# Editing a nanobody against a Crinkler effector domain protein

The starting design is a 115-residue nanobody set against a Crinkler effector protein N-terminal domain-containing protein from Glomeromycetes.

Target sequence: MSVVISGTPIALFCLVRESKAPFKITLGRDNDVSDFKKIIKNEKPNDFAKIDIDNIKLWKLNEPVSSENIEELREITLQDNENVTLLIETNDIVDYWTEDQTPLKKSIHVIVELPGK

Starting nanobody: QVQLVESGGGLVQAGGSLRLSCAASGFTVSTYAMAWYRQAPGKEREWVAAINGRKDTTKYADSVKGRFTISRDNAKNTVYLQMNSLKPEDTAVYYCYVDVKRNYWGQGTQVTVSA

Structure prediction before any mutation:
């Protein structure tokens, strides 16, 4: 799964639910959410080897959480939570982080939710 | 006050077709991305299709490619899911979804595909 990076670069720190270790994804603001999922799978192939990429859900933390407070994210409620936004596959990264937004440093920006059953 | 109302579900035999509608109010479907998800009993809600009205683009989960088509009618402010060649595994409640400052889901419409 090869993805061409398109648009202004942005780095986003992602955390798979129940994971202890965030990871960094770099992509372009003109890439879309489908691209984002493909890049994540390419970066962590062992974590996603048996998972259909279409069933991965990406949630933007509307207020990023400090990387020192990762434990707050292990049991975060995603359903009906106004502090998270479920990313839609046909939106571009720029629809969620505009050209003039620099993601807050030393923070988690995206929760990766895997299919549980 | 964003509102999404799904309709068009029902009982259909395998190989049949249904068209689902998602009537939207409180925002314009031509400017926001929208998606269809589905949830079978005992399973998590899974993505089916998405449309971006601003980019005029569509995308589909692999399980429905070639059988389902997402579209919109801007005059009616409605998004559709045309479902052809239906299979029993397509049985689920179908939901439409939009993010307009927050997550909005419709109440869902049941699709049941009999063998």
């Amino acid at each position: 799964m090869s993805v061409v990076i398109s648009g202004t670069p942005i780095a986003l720190f992602c955390l798979v639910r129940e994971s202890k270790a965030p990871f960094k994804i770099t992509l372009g603001r003109d890439n879309d959410v489908s691209d984002f999922k493909k890049i994540i799978k390419n970066e962590k192939p062992n974590d996603f080897a048996k998972i259909d990429i279409d069933n991965i859900k990406l949630w933007k933390l509307n207020e990023p959480v400090s990387s020192e407070n990762i434990e707050e994210l292990r049991e975060i409620t995603l359903q009906d939570n106004e502090n998270v936004t479920l990313l839609i596959e046909t939106n571009d990264i720029v629809d969620y982080w505009t050209e003039d937004q620099t993601p807050l440093k030393k923070s988690i920006h995206v929760i990766v939710e895997l299919p549980g059953k | 006050q964003v509102q999404l109302v799904e309709s068009g579900g029902g009982l259909v035999q395998a190989g049949g077709s249904l068209r689902l509608s998602c009537a939207a109010s409180g925002f314009t479907v031509s400017t926001y991305a929208m998606a269809w998800y589905r949830q079978a009993p005992g399973k998590e809600r899974e993505w089916v299709a998405a449309i971006n009205g601003r980019k005029d683009t569509t995308k589909y989960a692999d399980s429905v490619k070639g059988r389902f088509t997402i579209s919109r009618d801007n005059a009616k402010n409605t998004v559709y899911l045309q479902m052809n060649s239906l299979k029993p595994e397509d049985t689920a409640v179908y939901y439409c979804y939009v993010d307009v400052k927050r997550n909005y889901w419709g109440q869902g419409t049941q699709v049941t595909v009999s063998a």

The nanobody lies along the target stretch from V84 to D92. Its framework residues Y37 and W105 rest on target L86, CDR1 meets target I88, and CDR3 touches both. CDR2 gathers around target T90 and forms salt bridges with target D32, D92 and D95. Numbering is sequential along each chain and follows no antibody scheme.

All structures and binding effects described here are computed, and none has been measured. Each step edits the best design so far, called the parent.

## Step 1: A33→T

Q: What happens when the binder's A33, in CDR1, becomes threonine?

A: The variant ranks far worse and is dropped. Alanine sits against target I88, whereas threonine yields no reliable pose. Its branched, polar side chain may not fit that hydrophobic spot.

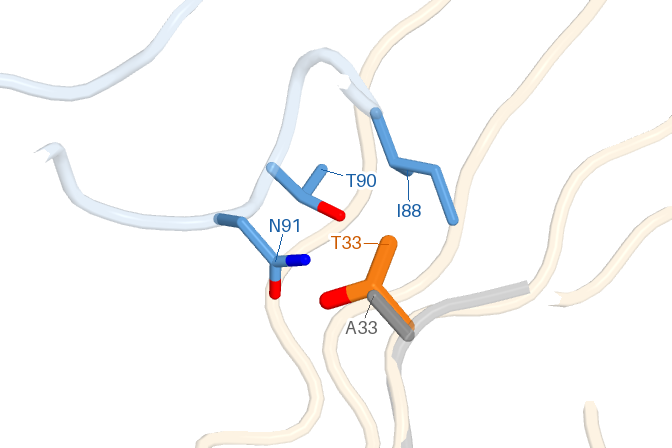
A33→T, with the old side chain gray, the new one orange, and target I88, T90 and N91 blue. Throughout, dashed lines are the polar contacts of just the one model drawn; the discussion ignores those that don't recur across predictions.

## Step 2: K55→F

Q: How does phenylalanine fare in place of K55 in CDR2?

A: It underperforms badly in silico, so lysine stays. The salt bridge to target D92 becomes impossible, and the binder cannot be placed with confidence. An uncharged ring is probably a poor partner for that aspartate.

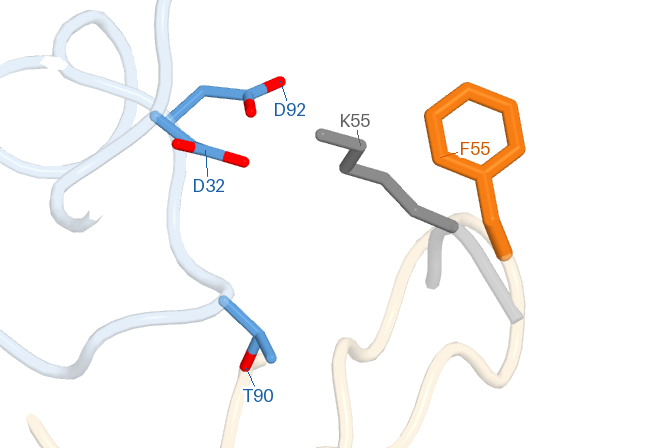
K55→F beside target D32, T90 and D92.

## Step 3: Y97→V and D99→N

Q: What if CDR3 takes valine at 97 and asparagine at 99?

A: The pair ranks about level with the parent and is not adopted. Valine keeps tyrosine's contact with target I88 but loses its packing and hydrogen bond at target L86. Residue 99 moves from target T85 to Y96. Binder N103 gains packing on target T85 and L86 while binder A33 and N52 lose contacts, so the changes may cancel.

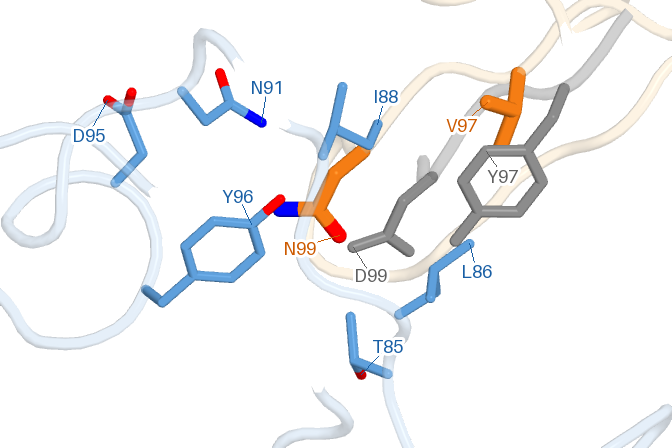
Y97→V and D99→N with target T85, L86, I88 and Y96.

## Step 4: K59→R

Q: What does exchanging lysine for arginine at CDR2 position 59 do?

A: The design ranks far worse, and the parent stands. Lysine pairs with target D32 and lies against target S34 and T90. Arginine keeps the charge yet gives no dependable pose, which suggests that shape matters here too.

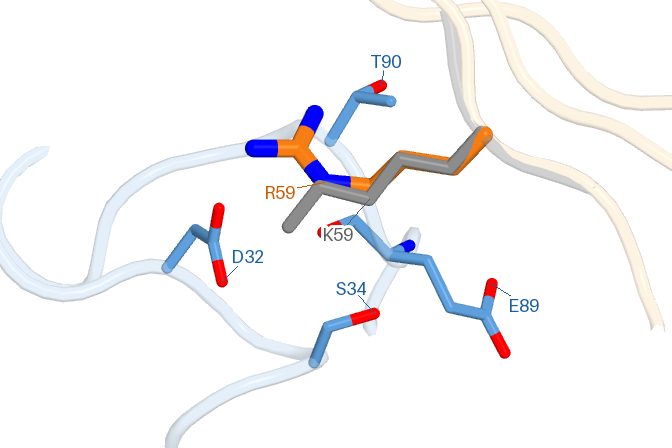
K59→R among target D32, S34, E89 and T90.

## Step 5: Y97→F and D99→S

Q: How do phenylalanine at 97 and serine at 99 work out in CDR3?

A: Together they outperform the parent in silico and are carried forward. Phenylalanine still covers target L86 and I88, without tyrosine's hydrogen bond to the L86 backbone. Aspartate rested on target T85, which serine only grazes, and binder R102 now meets target E82. Shedding polarity beside a hydrophobic patch may help, though neither edit can be credited alone.

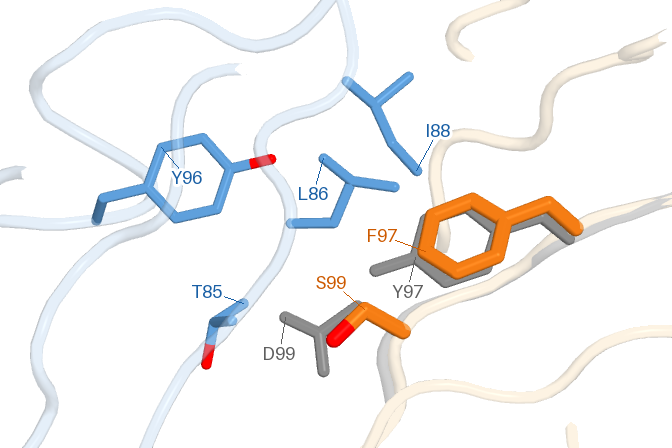
Y97→F and D99→S near target T85, L86, I88 and Y96.

## Step 6: R54→K

Q: Suppose R54 in CDR2 becomes lysine. What follows?

A: This variant ranks better and becomes the parent. Arginine's salt bridge to target D95 disappears, and lysine finds no lasting partner. Binder K59 gains a hydrogen bond to target S34, while binder N52 loses one to target N91. These contacts do not readily explain the gain.

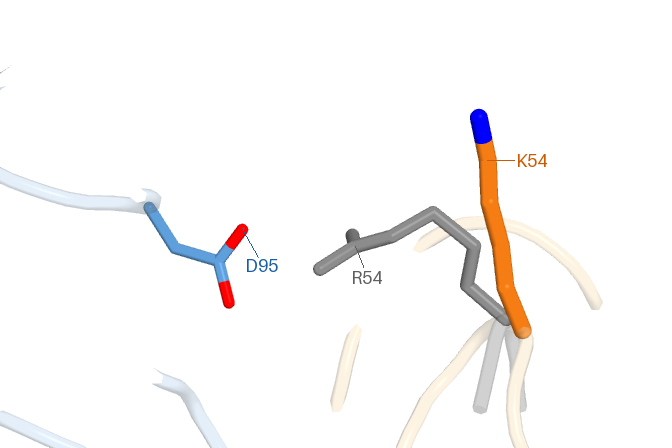
R54→K and target D95.

## Step 7: A35→E

Q: What comes of putting glutamate at CDR1 position 35?

A: It ranks far worse and is discarded. Alanine only brushes target I88, and with glutamate the complex becomes uncertain. A longer, charged side chain is probably hard to bury there.

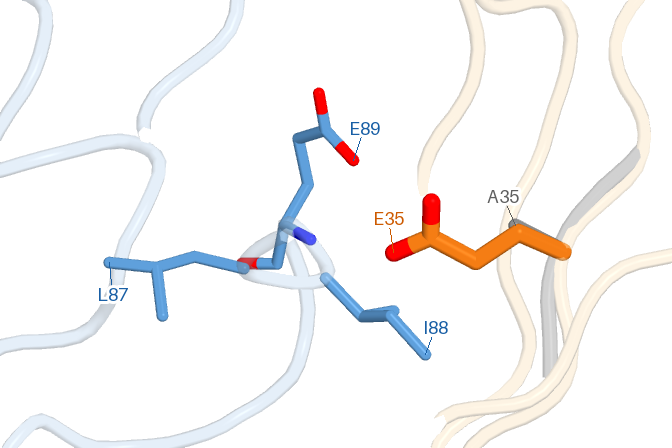
A35→E next to target L87, I88 and E89.

## Step 8: F97→Y and S99→A

Q: What if CDR3 returns to tyrosine at 97 and takes alanine at 99?

A: The pair underperforms by a wide margin in silico, so F97 and S99 remain. Tyrosine keeps the ring packing and regains the hydrogen bond to target L86, while alanine, like serine, hardly reaches target T85. Binder I51 loses a backbone hydrogen bond to target T90. Such modest shifts leave the large drop unexplained, and either edit could be responsible.

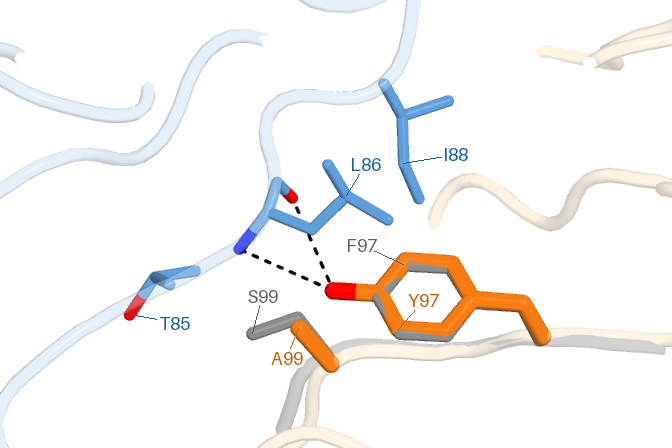
F97→Y and S99→A with target T85, L86 and I88.

## Step 9: N103→D

Q: How does aspartate compare with asparagine at CDR3 position 103?

A: It ranks far worse and is set aside. Asparagine touches target T85 and hydrogen-bonds to the backbone of target V84 and L86. Aspartate gives no trustworthy pose, plausibly because its side chain adds charge and cannot donate a hydrogen bond.

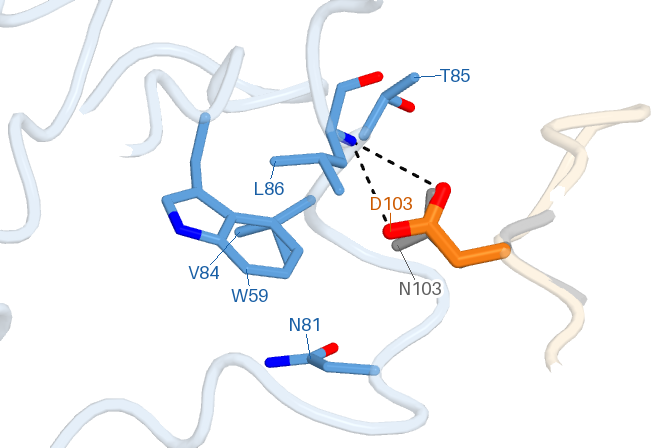
N103→D beside target V84, T85 and L86.

## Step 10: A50→N

Q: What is the effect of asparagine at CDR2 position 50?

A: The variant heavily underperforms in silico, so alanine stays. Its methyl group nestles against target T90, while asparagine leaves the binder's placement unresolved. There may be too little room for an amide.

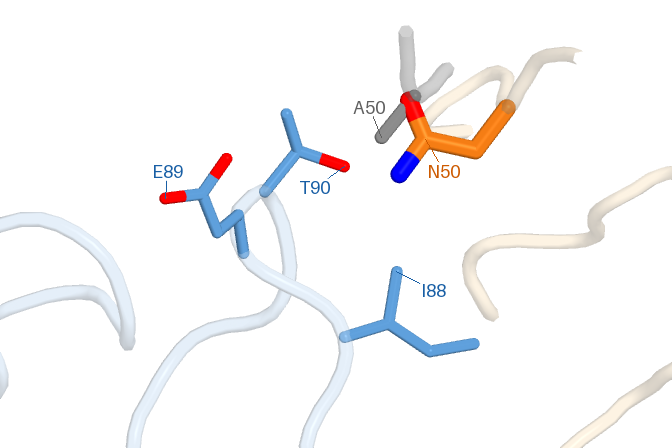
A50→N near target I88, E89 and T90.

## Step 11: S99→R

Q: Where does the design land when S99 in CDR3 becomes arginine?

A: It ranks far worse and is not kept. Serine skims target T85 and I88, whereas arginine packs against T85 and hydrogen-bonds to it and to the target V84 backbone. However, binder I51, K59 and N103 lose hydrogen bonds to target T90, S34 and L86, respectively. The new contacts seem to come at the expense of the wider interface.

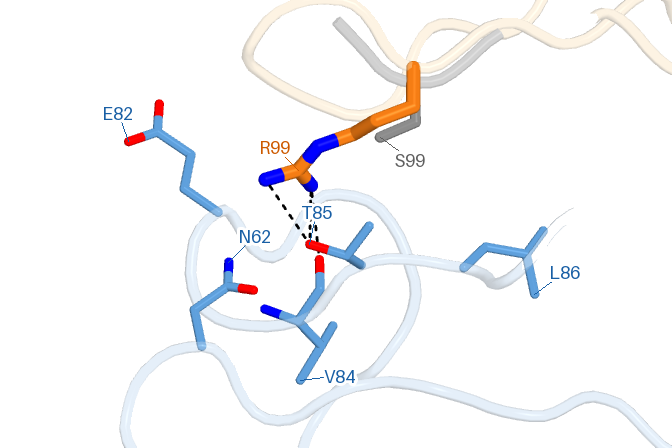
S99→R with target E82, V84, T85 and L86.

## Step 12: T57→H

Q: What does histidine do at CDR2 position 57?

A: The ranking is essentially unchanged, and the parent is retained. Both residues have only a glancing contact with target T90, so this position probably matters little, although binder K59 loses its hydrogen bond to target S34.

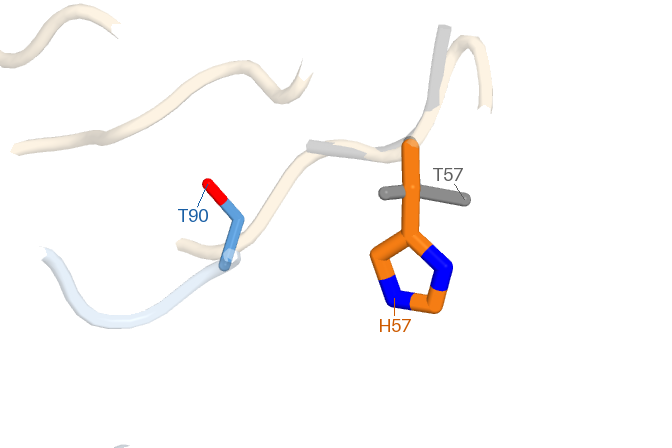
T57→H and target T90.

## Step 13: F97→W

Q: How does tryptophan fare in place of F97 in CDR3?

A: It ranks far worse, so phenylalanine stays. The smaller ring lies across target L86 and I88, but no convincing complex emerges with tryptophan. Its double ring may overfill the space.

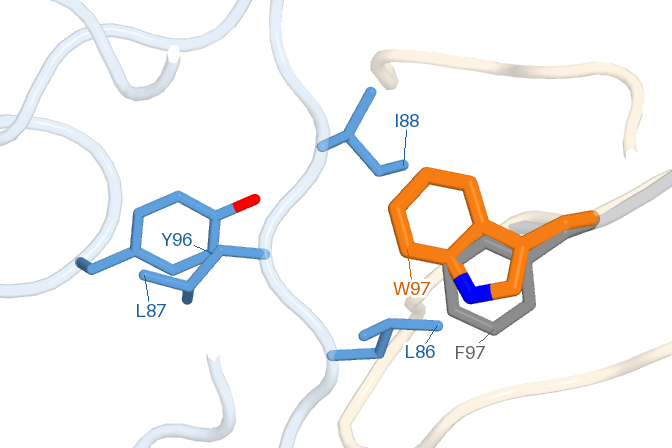
F97→W beside target L86, L87, I88 and Y96.

## Step 14: N52→S

Q: What happens if N52 in CDR2 shortens to serine?

A: The variant roughly ties with the parent and is not adopted. Serine gives up asparagine's packing and side-chain hydrogen bond at target T90 but keeps the bond made through its own backbone. The lost contacts therefore appear dispensable.

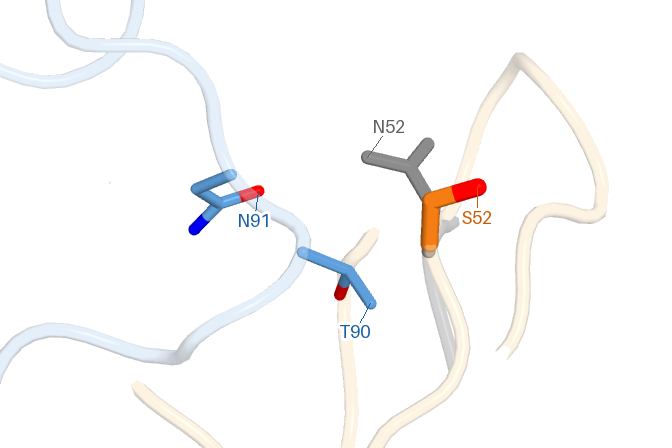
N52→S with target T90 and N91.

## Step 15: A50→P and N103→I

Q: What results from combining proline at CDR2 position 50 with isoleucine at CDR3 position 103?

A: The pair sharply underperforms in silico and is dropped. Alanine rested on target T90 and asparagine bonded to the backbone of target V84 and L86, but the variant has no clear pose. Proline could distort the binder's backbone, and isoleucine's side chain cannot hydrogen-bond. Their effects cannot be separated here.

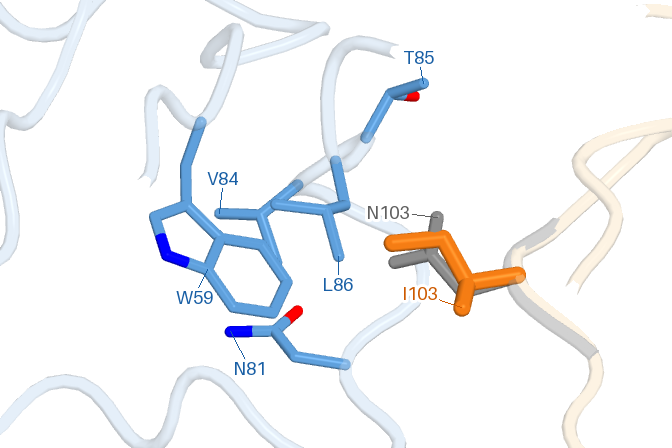
N103→I near target V84, T85 and L86.

## Step 16: N52→I

Q: How does the design respond to isoleucine at CDR2 position 52?

A: It ranks far worse, and asparagine remains. The contacts with target T90 give way to an uncertain pose. Since serine is tolerated, the likely trouble is isoleucine's branched, nonpolar bulk more than the missing amide.

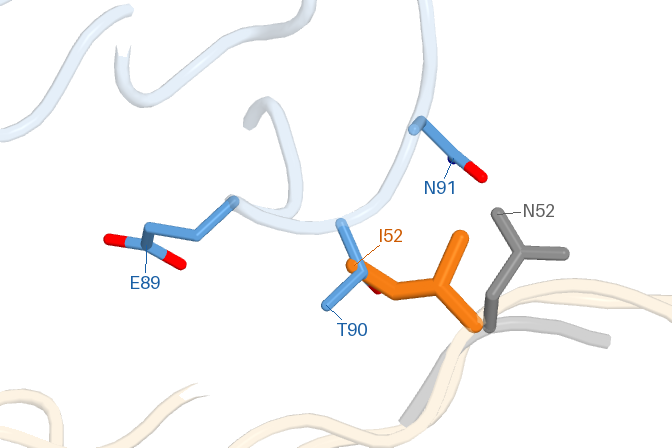
N52→I among target E89, T90 and N91.

## Step 17: M34→V

Q: What follows when M34 in CDR1 becomes valine?

A: The variant outperforms the parent in silico and replaces it. Methionine scarcely reaches target I88, and valine makes no persistent contact. Binder N52 regains its hydrogen bond to target N91, while binder I51 loses its backbone bond to target T90. The benefit may be indirect, through packing within the nanobody.

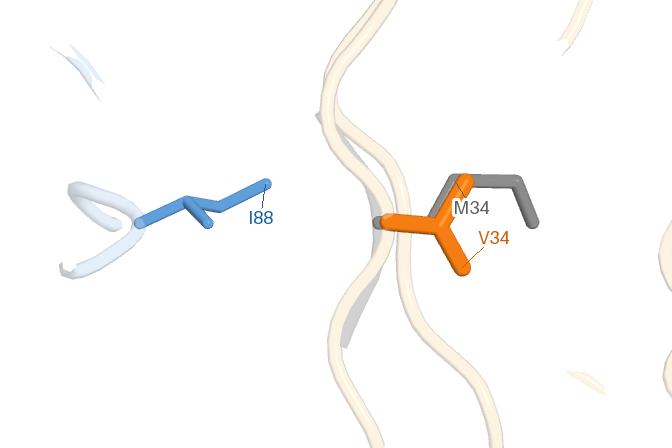
M34→V and target I88.

## Step 18: A33→F and F97→I

Q: What if CDR1 takes phenylalanine at 33 while CDR3 takes isoleucine at 97?

A: The pair ranks far worse and is discarded. Both original residues lean on target I88, with F97 also covering target L86, and the variant cannot be positioned reliably. Crowding at 33, loss of the ring at 97, or both may be the cause.

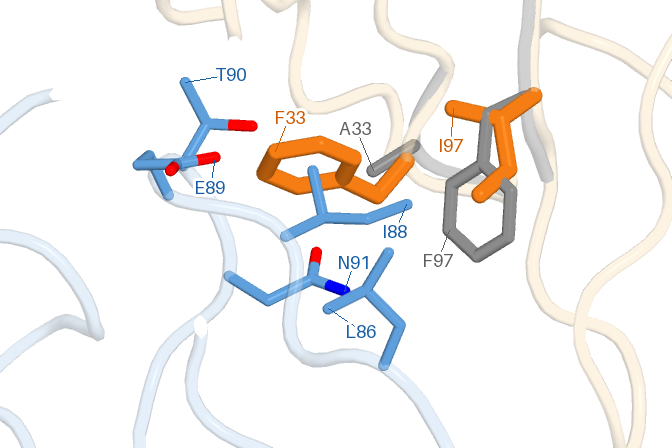
A33→F and F97→I with target L86, I88 and T90.

## The resulting design

The best design comes from step 17 and carries M34→V, R54→K, Y97→F and D99→S. It ranks far better than the start, and its interface is predicted with confidence.

Final nanobody: QVQLVESGGGLVQAGGSLRLSCAASGFTVSTYAVAWYRQAPGKEREWVAAINGKKDTTKYADSVKGRFTISRDNAKNTVYLQMNSLKPEDTAVYYCFVSVKRNYWGQGTQVTVSA

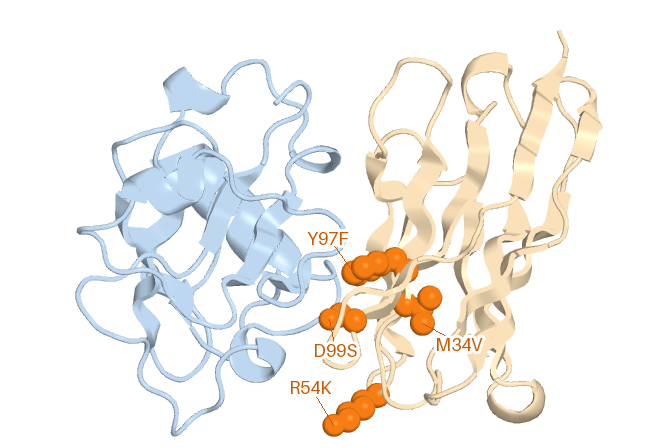
The whole final complex, with the target pale blue, the binder pale orange and the side chains that differ from the start as orange spheres.

## What this target wants from a binder

The predictions favor closely fitted hydrophobic cover for target L86 and I88, supplied by binder A33, Y37, F97 and W105. Phenylalanine at 97 with serine at 99 is the best pairing tried. Nearby, they favor a neutral amide at binder 103 for bonding to the backbone of target V84 and L86.

Around target T90, they favor alanine at binder 50 and a compact polar residue, asparagine or serine, at 52. Lysines at binder 55 and 59 suit target D92 and D32, while a salt bridge to target D95 appears unnecessary. Binder W47 on target D54 and E89, and binder R102 paired with target E82, also belong to the modelled interface, though neither was edited.

The predictions disfavor larger side chains at binder 33 and 50, acidic ones at 35 and 103, isoleucine at 52, phenylalanine at 55, tryptophan at 97, and arginine at 59 or 99. Overall, they favor preserving the fit of the whole interface over adding contacts at one position.